Designing a nanobody against a DUF6968 domain-containing protein

The target is a DUF6968 domain-containing protein from Pseudomonadota, possibly just one domain of it: MLKINEIDIVVASREFEFRLEDGSTETYSVRVGMPYERDDGFDWCCPYELGTASSRRLRCAFGIDSIQALELAMKIIKVEIEIWERYRLDENTLKT

Our starting nanobody is: QVQLQESGGGLVQAGGSLTLSCAVSGLTLDDYKIGWFRQAPGKEREFVAAISWSGGTTYYTDSVKGRFTISRDNAKNTVFLQMNSLKPEDTAVYYCAADLSPYDIGVADPDYYQYWGQGTQVTVSS

The two are predicted to dock like this:
């Protein structure tokens, strides 16, 4: 059963602020939700949400139990943060 | 940014062969799976084959066993799908996808894959 709404219970979060070319500030945020067992009893979902206001993605990381689901969510988040930080640094270097 | 790029599709006669490639960039983790899925017109996307990155474990849907072989080249960060003895029913758009799970769960379920390529058309004529 796919998740219908936003994350009900946030168990971890992190935010990064950065400056745009026009001087305004934009926020990249990460939120991790409480793992839950799907209705069919086959697997677990750890919901996670990441991105900026214009590119926010809410997805499930699946596992056979809550630990596996959480572990996968953290692995995906690590990859996404590392890629975003690398892109942000390259963008700033080109502009400065 | 994680990117998957398929190539190698085309038109081939029944009984022929094609090799599809999936070039992967932006992934630095050791334990993830690459899967191939296909979608024929008017049908649901279906699982074809998958390979784990670190373990070399391979999975195939029954209809392609013995005809298709999935493999990887770690030096090129590329996964291949060798398709032999092609049949008209193999005609579809073929997609590669990545699942960062360190476990072999949901291997054949497209909802488990986080990153997707744009697809390459394979057409098998009689």
């Amino acid at each position: 059963m796919l998740k219908i709404n936003e994350i009900d219970i946030v168990v971890a979060s992190r935010e990064f602020e950065f400056r745009l070319e026009d001087g305004s500030t934009e926020t990249y945020s990460v939120r991790v939700g409480m793992p839950y067992e799907r209705d069919d009893g086959f697997d677990w979902c750890c919901p996670y949400e990441l991105g900026t206001a214009s590119s926010r993605r809410l997805r499930c990381a699946f596992g056979i139990d809550s630990i596996q689901a959480l572990e996968l969510a953290m692995k995906i988040i690590k990859v996404e943060i590392e890629i975003w930080e690398r892109y942000r640094l390259d963008e700033n270097t080109l502009k400065t | 940014q994680v990117q998957l790029q398929e190539s190698g599709g085309g038109l081939v006669q029944a009984g022929g062969s094609l090799t599809l490639s999936c070039a992967v960039s932006g992934l630095t983790l050791d334990d993830y799976k690459i899967g191939w899925f296909r979608q024929a017109p008017g049908k649901e996307r279906e699982f074809v084959a998958a390979i784990s990155w670190s373990g070399g474990t391979t999975y195939y849907t029954d209809s392609v066993k013995g005809r298709f072989t999935i493999s990887r080249d770690n030096a090129k960060n590329t996964v291949f799908l060798q398709m032999n003895s092609l049949k008209p029913e193999d005609t579809a758009v073929y997609y590669c996808a990545a699942d960062l799970s360190p476990y072999d769960i949901g291997v054949a379920d497209p909802d488990y894959y986080q990153y997707w390529g744009q697809g390459t058309q394979v057409t098998v004529s009689s």

All structures and outcomes here come from computational prediction rather than measurement, so real binding may differ.

1. The first candidate combines Y103Q and Y115A, and it ranks far lower than the starting design. Both tyrosines belong to the binder's CDR3 loop. Tyr103 rests against the target's Gln68 and Glu71 and hydrogen-bonds to Glu71, while Tyr115 hydrogen-bonds to target Glu80. Without them, the nanobody cannot be placed reliably, and we cannot tell which loss matters more. The starting design remains the current lead.

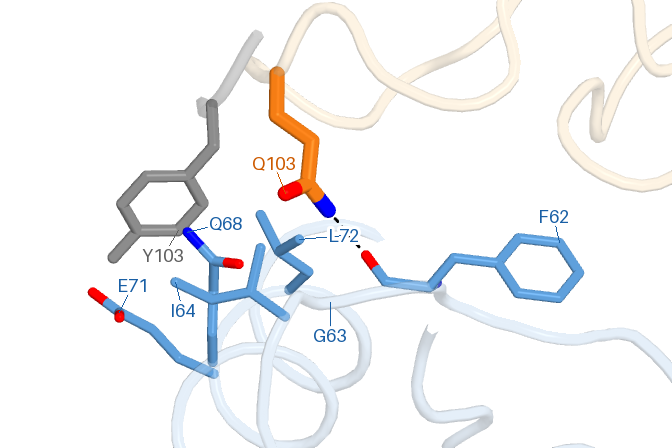
Y103Q is shown near target Gln68, Glu71 and Leu72, with the old side chain in gray, the new one in orange and the target's residues in blue. Here and below, any dashes link polar atoms that lie close in one sampled model; the text follows the consensus of the predictions, so the two can differ.

2. The CDR3 replacement D111E is predicted to bind better. Asp111 only grazes the target's Leu2 and Phe62, whereas Glu111 lies against Phe62 and forms a salt bridge with target Arg38. The charge is unchanged, so the extra methylene probably supplies the reach. This becomes the current lead.

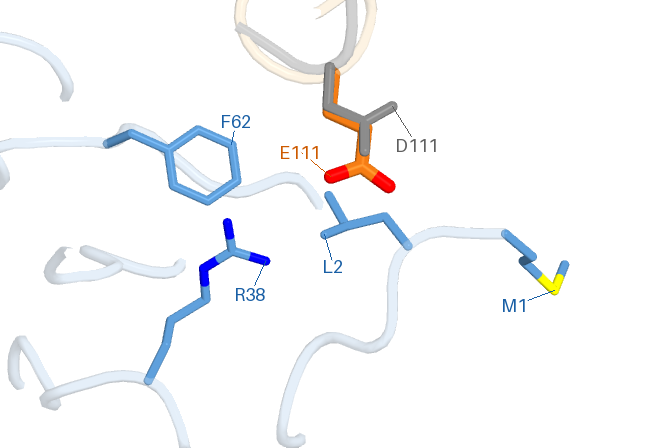
D111E is shown with target Leu2, Arg38 and Phe62.

3. Next comes Y103S, which the calculation disfavors. Serine keeps a hydroxyl, but apparently on too short a side chain: the hydrogen bond to target Glu71 disappears, and little contact with target Gln68 survives. Elsewhere, the binder's Leu27 loses touch with target Val79. We keep the tyrosine.

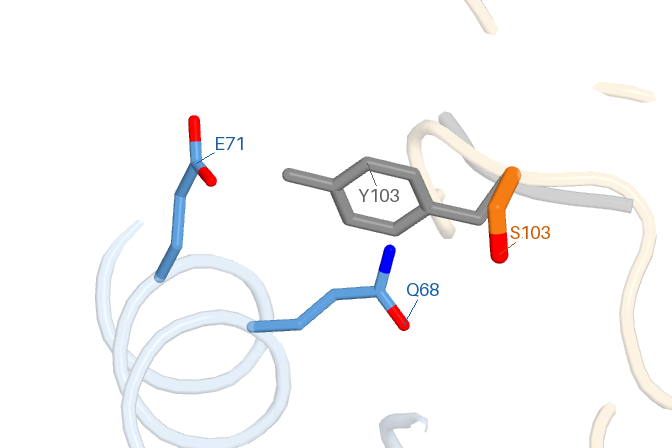
Y103S is shown with target Gln68 and Glu71.

4. Pairing G26T in CDR1 with Y115H in CDR3 gives a much poorer predicted binder. In the current lead, Gly26 has no consistent partner, while Tyr115 leans on target Glu80 and hydrogen-bonds to it. The candidate yields no dependable arrangement, so we cannot trace the cause, and neither replacement is kept.

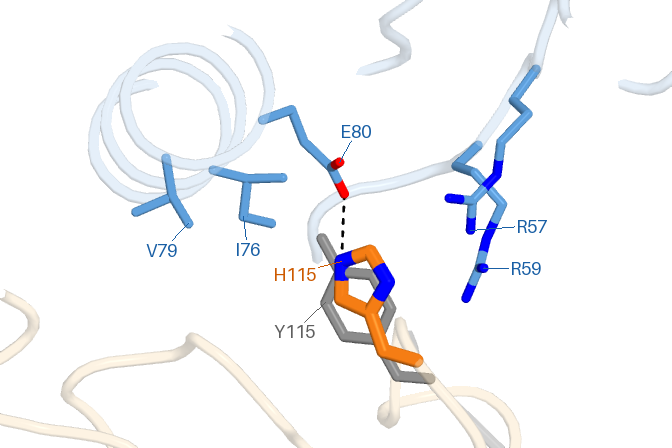
Y115H is shown with target Ile76, Val79 and Glu80.

5. D109R reverses a charge in CDR3 and is predicted to stabilize the complex. Asp109 makes no lasting contact, but Arg109 lies against the target's Phe42, despite coming close to the positive charge of target Arg38. Packing a long side chain against an aromatic ring plausibly outweighs that repulsion. Arg109 joins the current lead.

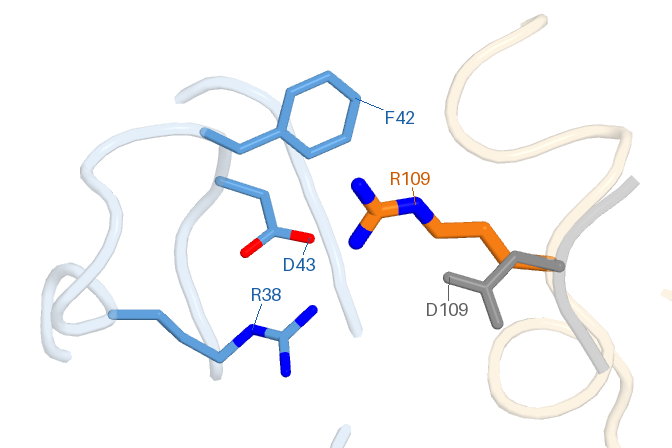
D109R is shown with target Arg38, Phe42 and Asp43.

6. With S101F, also in CDR3, the nanobody is predicted to bind far worse. Ser101 sits against the target's Leu72, and with phenylalanine there the prediction settles on no clear binding mode. There may simply be no room for a ring. Serine stays.

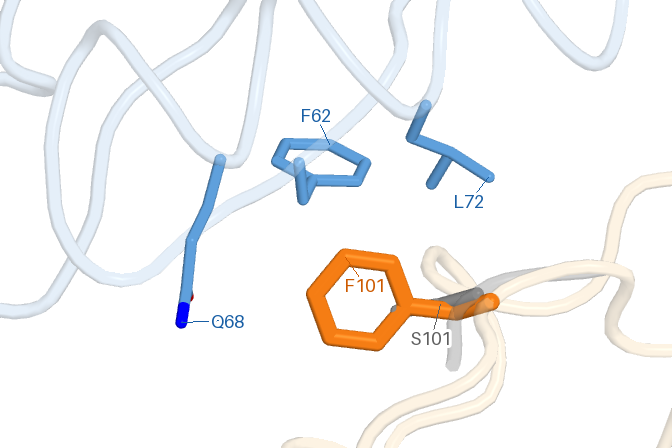
S101F is shown with target Phe62, Gln68 and Leu72.

7. The CDR1 replacement K33A ranks lower and is dropped. Neither lysine nor alanine touches the target consistently, so the contacts do not explain this result.

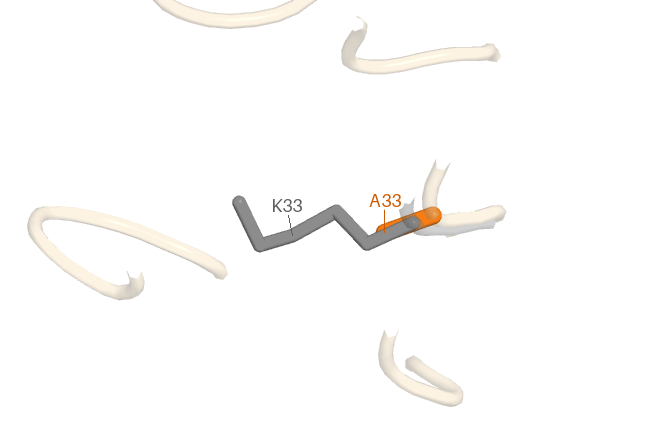
K33A is shown with no target residue near enough to draw.

8. L29R, in the same loop, is predicted to destabilize the complex. Leu29 nestles against Lys75 and Val79 on a target helix. Arginine holds neither contact, and the binder's Tyr103 also loses its packing against target Glu71. Valine and the hydrocarbon stem of lysine presumably suit a nonpolar neighbor better than a positive one. The current lead is unchanged.

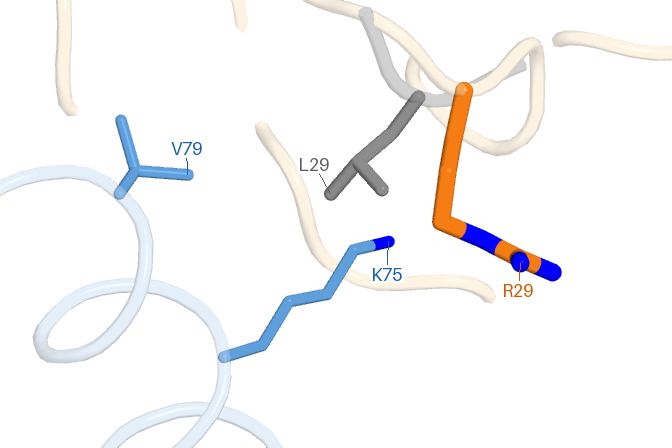
L29R is shown with target Lys75 and Val79.

9. Two CDR3 replacements, D99L and I105L, together rank higher. Asp99 only brushes the target's Leu72, and Leu99 has no regular partner. Leu105 keeps isoleucine's contacts with target Gly63 and Ile64 and adds Phe42, perhaps because its different branching fits that surface. The binder's Tyr103 also gains contact with Leu72. In exchange, target Lys75 loses its packing with binder Leu29 and its backbone hydrogen bonds with binder Asp31 and Leu100. We cannot credit either replacement alone, and both enter the current lead.

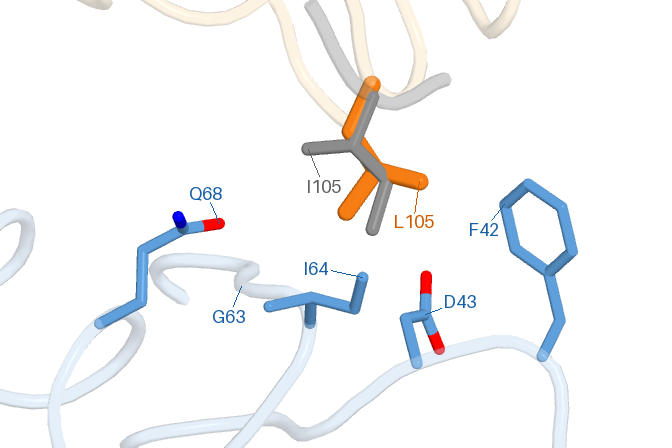
I105L is shown with target Phe42, Gly63 and Ile64.

10. R109D restores the original aspartate and is strongly disfavored by the calculation. Position 109 no longer engages the target, and the binder's Leu105 also loses its contact with target Phe42. Removing the like charge near target Arg38 does not compensate, which suggests that Arg109 helps hold this stretch of the loop against the ring. Arginine stays.

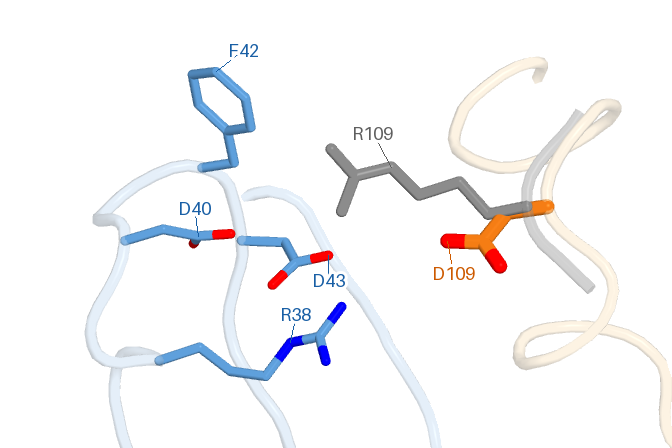
R109D is shown with target Arg38, Asp40, Phe42 and Asp43.

11. Back in CDR1, G26Y makes a poorer predicted binder. In the current lead, Gly26 now forms a backbone hydrogen bond with the target's Arg86. Tyrosine loses it and merely skims target Ile83 and Arg86. Glycine's flexibility may be what permits that bond, and we retain it.

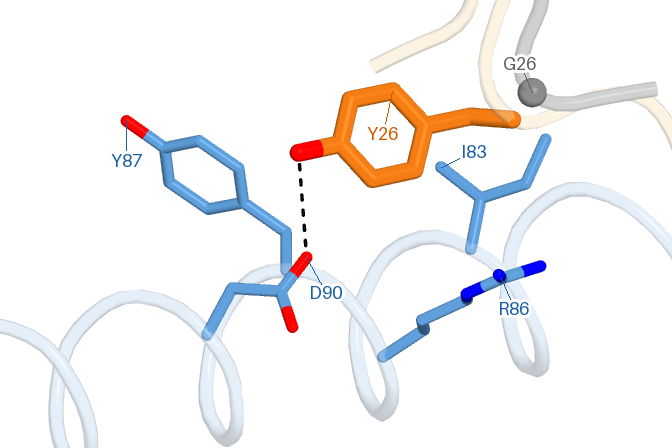
G26Y is shown with target Ile83, Arg86 and Tyr87.

12. S101L is predicted to destabilize the complex greatly. Leucine still meets the target's Leu72, as serine does, but the binder's nearby Tyr103 loses both its own contact with Leu72 and its hydrogen bond to target Glu71. As with phenylalanine, bulk is the likely problem, here apparently disturbing a neighbor. The current lead stands.

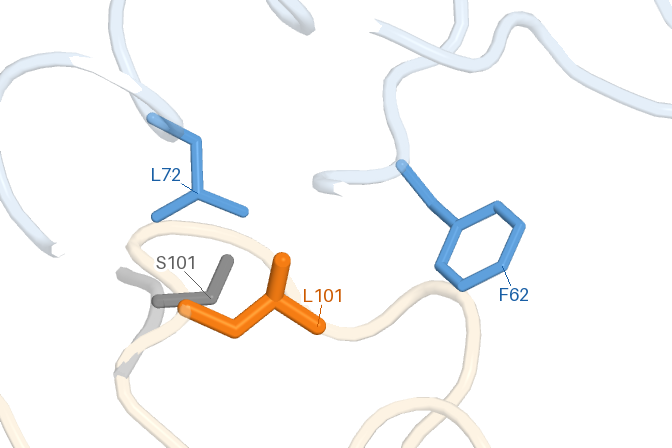
S101L is shown with target Phe62 and Leu72.

13. The Y103W candidate ranks far lower. Tryptophan lies against the target's Gln68 and Glu71, but lacks tyrosine's hydrogen bond to Glu71 and its contact with target Leu72. Taken with the serine result, this suggests that the site favors a ring and a hydroxyl together. Tyr103 remains.

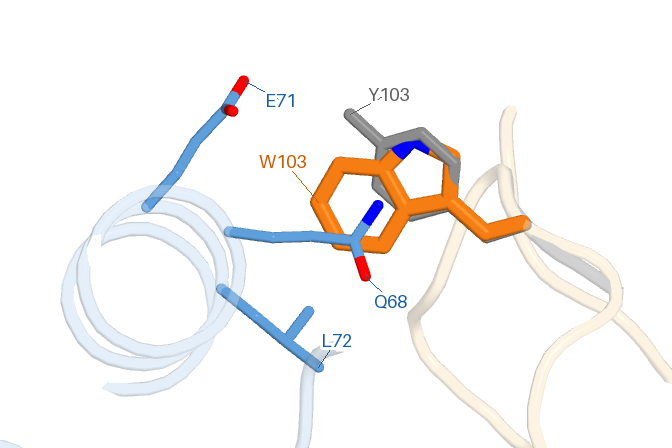
Y103W is shown with target Gln68, Glu71 and Leu72.

14. E111L is predicted to bind much worse. Like Glu111 in the current lead, leucine contacts the target's Leu2 and Phe62, but it cannot form the salt bridge with target Arg38. Aspartate offers charge and leucine offers packing, while glutamate, which we keep, seems to supply both.

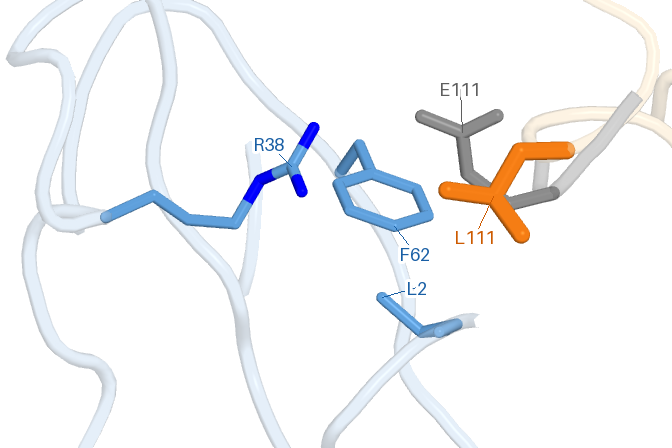
E111L is shown with target Leu2, Arg38 and Phe62.

15. Combining L105F and Y112F in CDR3 is heavily disfavored by the calculation. Phe105 retains leucine's contacts with the target's Phe42, Gly63 and Ile64 and adds Asp43. Phe112 touches target Asp43 and Phe62, but has no hydroxyl to make tyrosine's hydrogen bond to Asp43. That lost bond, crowding at binder position 105, or both could be responsible. Neither replacement goes forward.

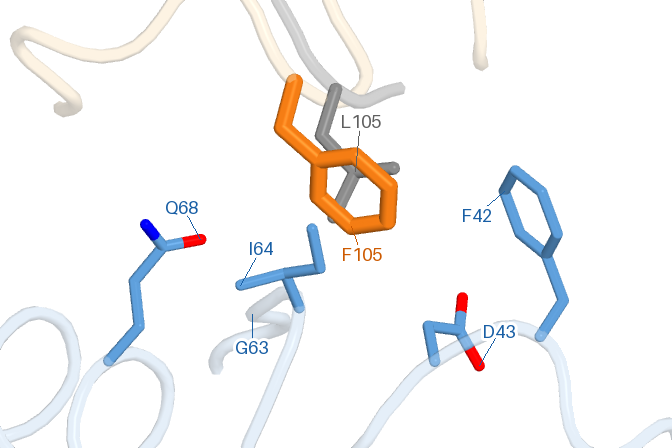
L105F is shown with target Phe42, Asp43, Gly63 and Ile64.

16. Near the end of CDR3, Q114V gives a far poorer predicted binder. Gln114 rests on the target's Ile76, whereas valine leaves it and makes only glancing contact with target Arg59 and Glu80. Reach appears to matter more here than hydrophobicity. Glutamine stays.

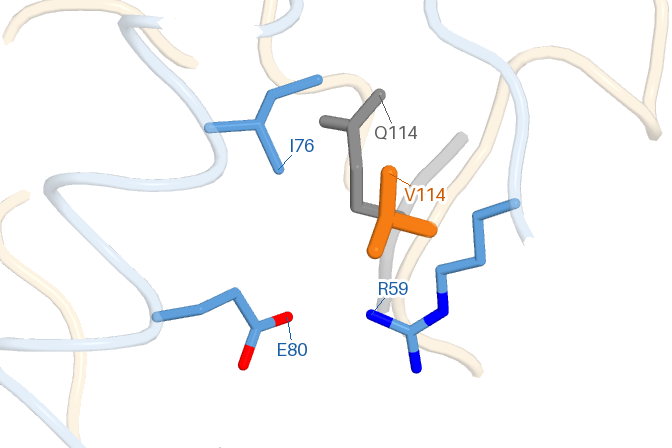
Q114V is shown with target Arg59, Ile76 and Glu80.

17. S101M together with Y115K ranks far below the current lead and is set aside. In the lead, Ser101 meets target Leu72 and Tyr115 hydrogen-bonds to target Glu80. Lysine could in principle pair with that glutamate, but this candidate has no trustworthy placement to inspect. The result fits a size limit at binder position 101, though we cannot separate the two effects.

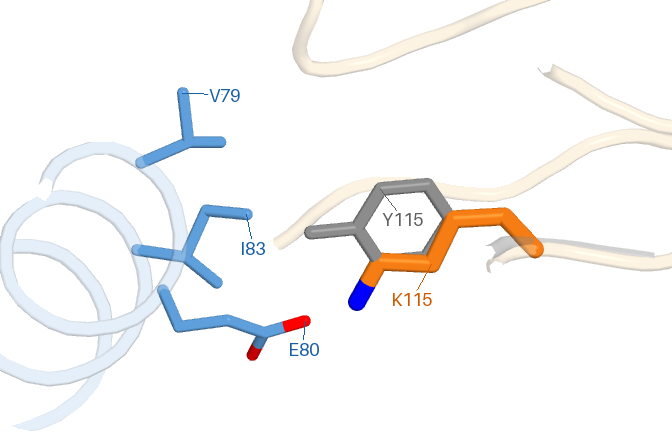
Y115K is shown laid onto the earlier design's pose, with target Val79, Glu80 and Ile83.

The best design overall is candidate 9, which carries D99L, I105L, D109R and D111E. It ranks far higher than the starting nanobody, and its interface is predicted with moderate confidence.

Its sequence is: QVQLQESGGGLVQAGGSLTLSCAVSGLTLDDYKIGWFRQAPGKEREFVAAISWSGGTTYYTDSVKGRFTISRDNAKNTVFLQMNSLKPEDTAVYYCAALLSPYDLGVARPEYYQYWGQGTQVTVSS

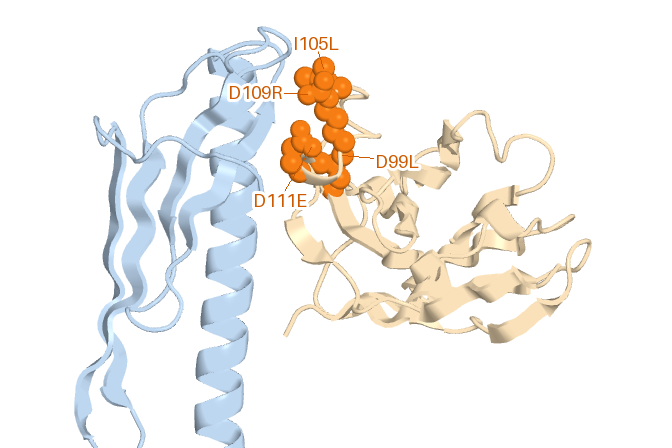
The whole final complex is shown with the target in pale blue, the binder in pale orange and the side chains that differ from the start as orange spheres.

So what does this target want from a binder? The predictions favor an interface carried mainly by CDR3. They favor glutamate at binder position 111, long enough to pair with target Arg38 while lying against Phe62, and arginine at 109 against target Phe42. Leucine at 105 covers target Phe42, Gly63 and Ile64, although its advantage is seen only alongside Leu99.

Along the target's helical surface, the predictions favor a small serine at binder position 101 beside target Leu72, tyrosine at 103 to hydrogen-bond with target Glu71, glutamine at 114 to reach target Ile76, and glycine at 26 for the backbone bond to target Arg86. The binder's Tyr112 and Tyr115 hydrogen-bond to target Asp43 and Glu80, respectively, and look worth keeping, though neither is ever replaced alone.

On the binder, the predictions argue against bulk at 101 or 26, arginine at 29, alanine at 33 and aspartate at 109. They also disfavor trading a well-placed polar side chain at 103, 111 or 114 for one that is merely more hydrophobic.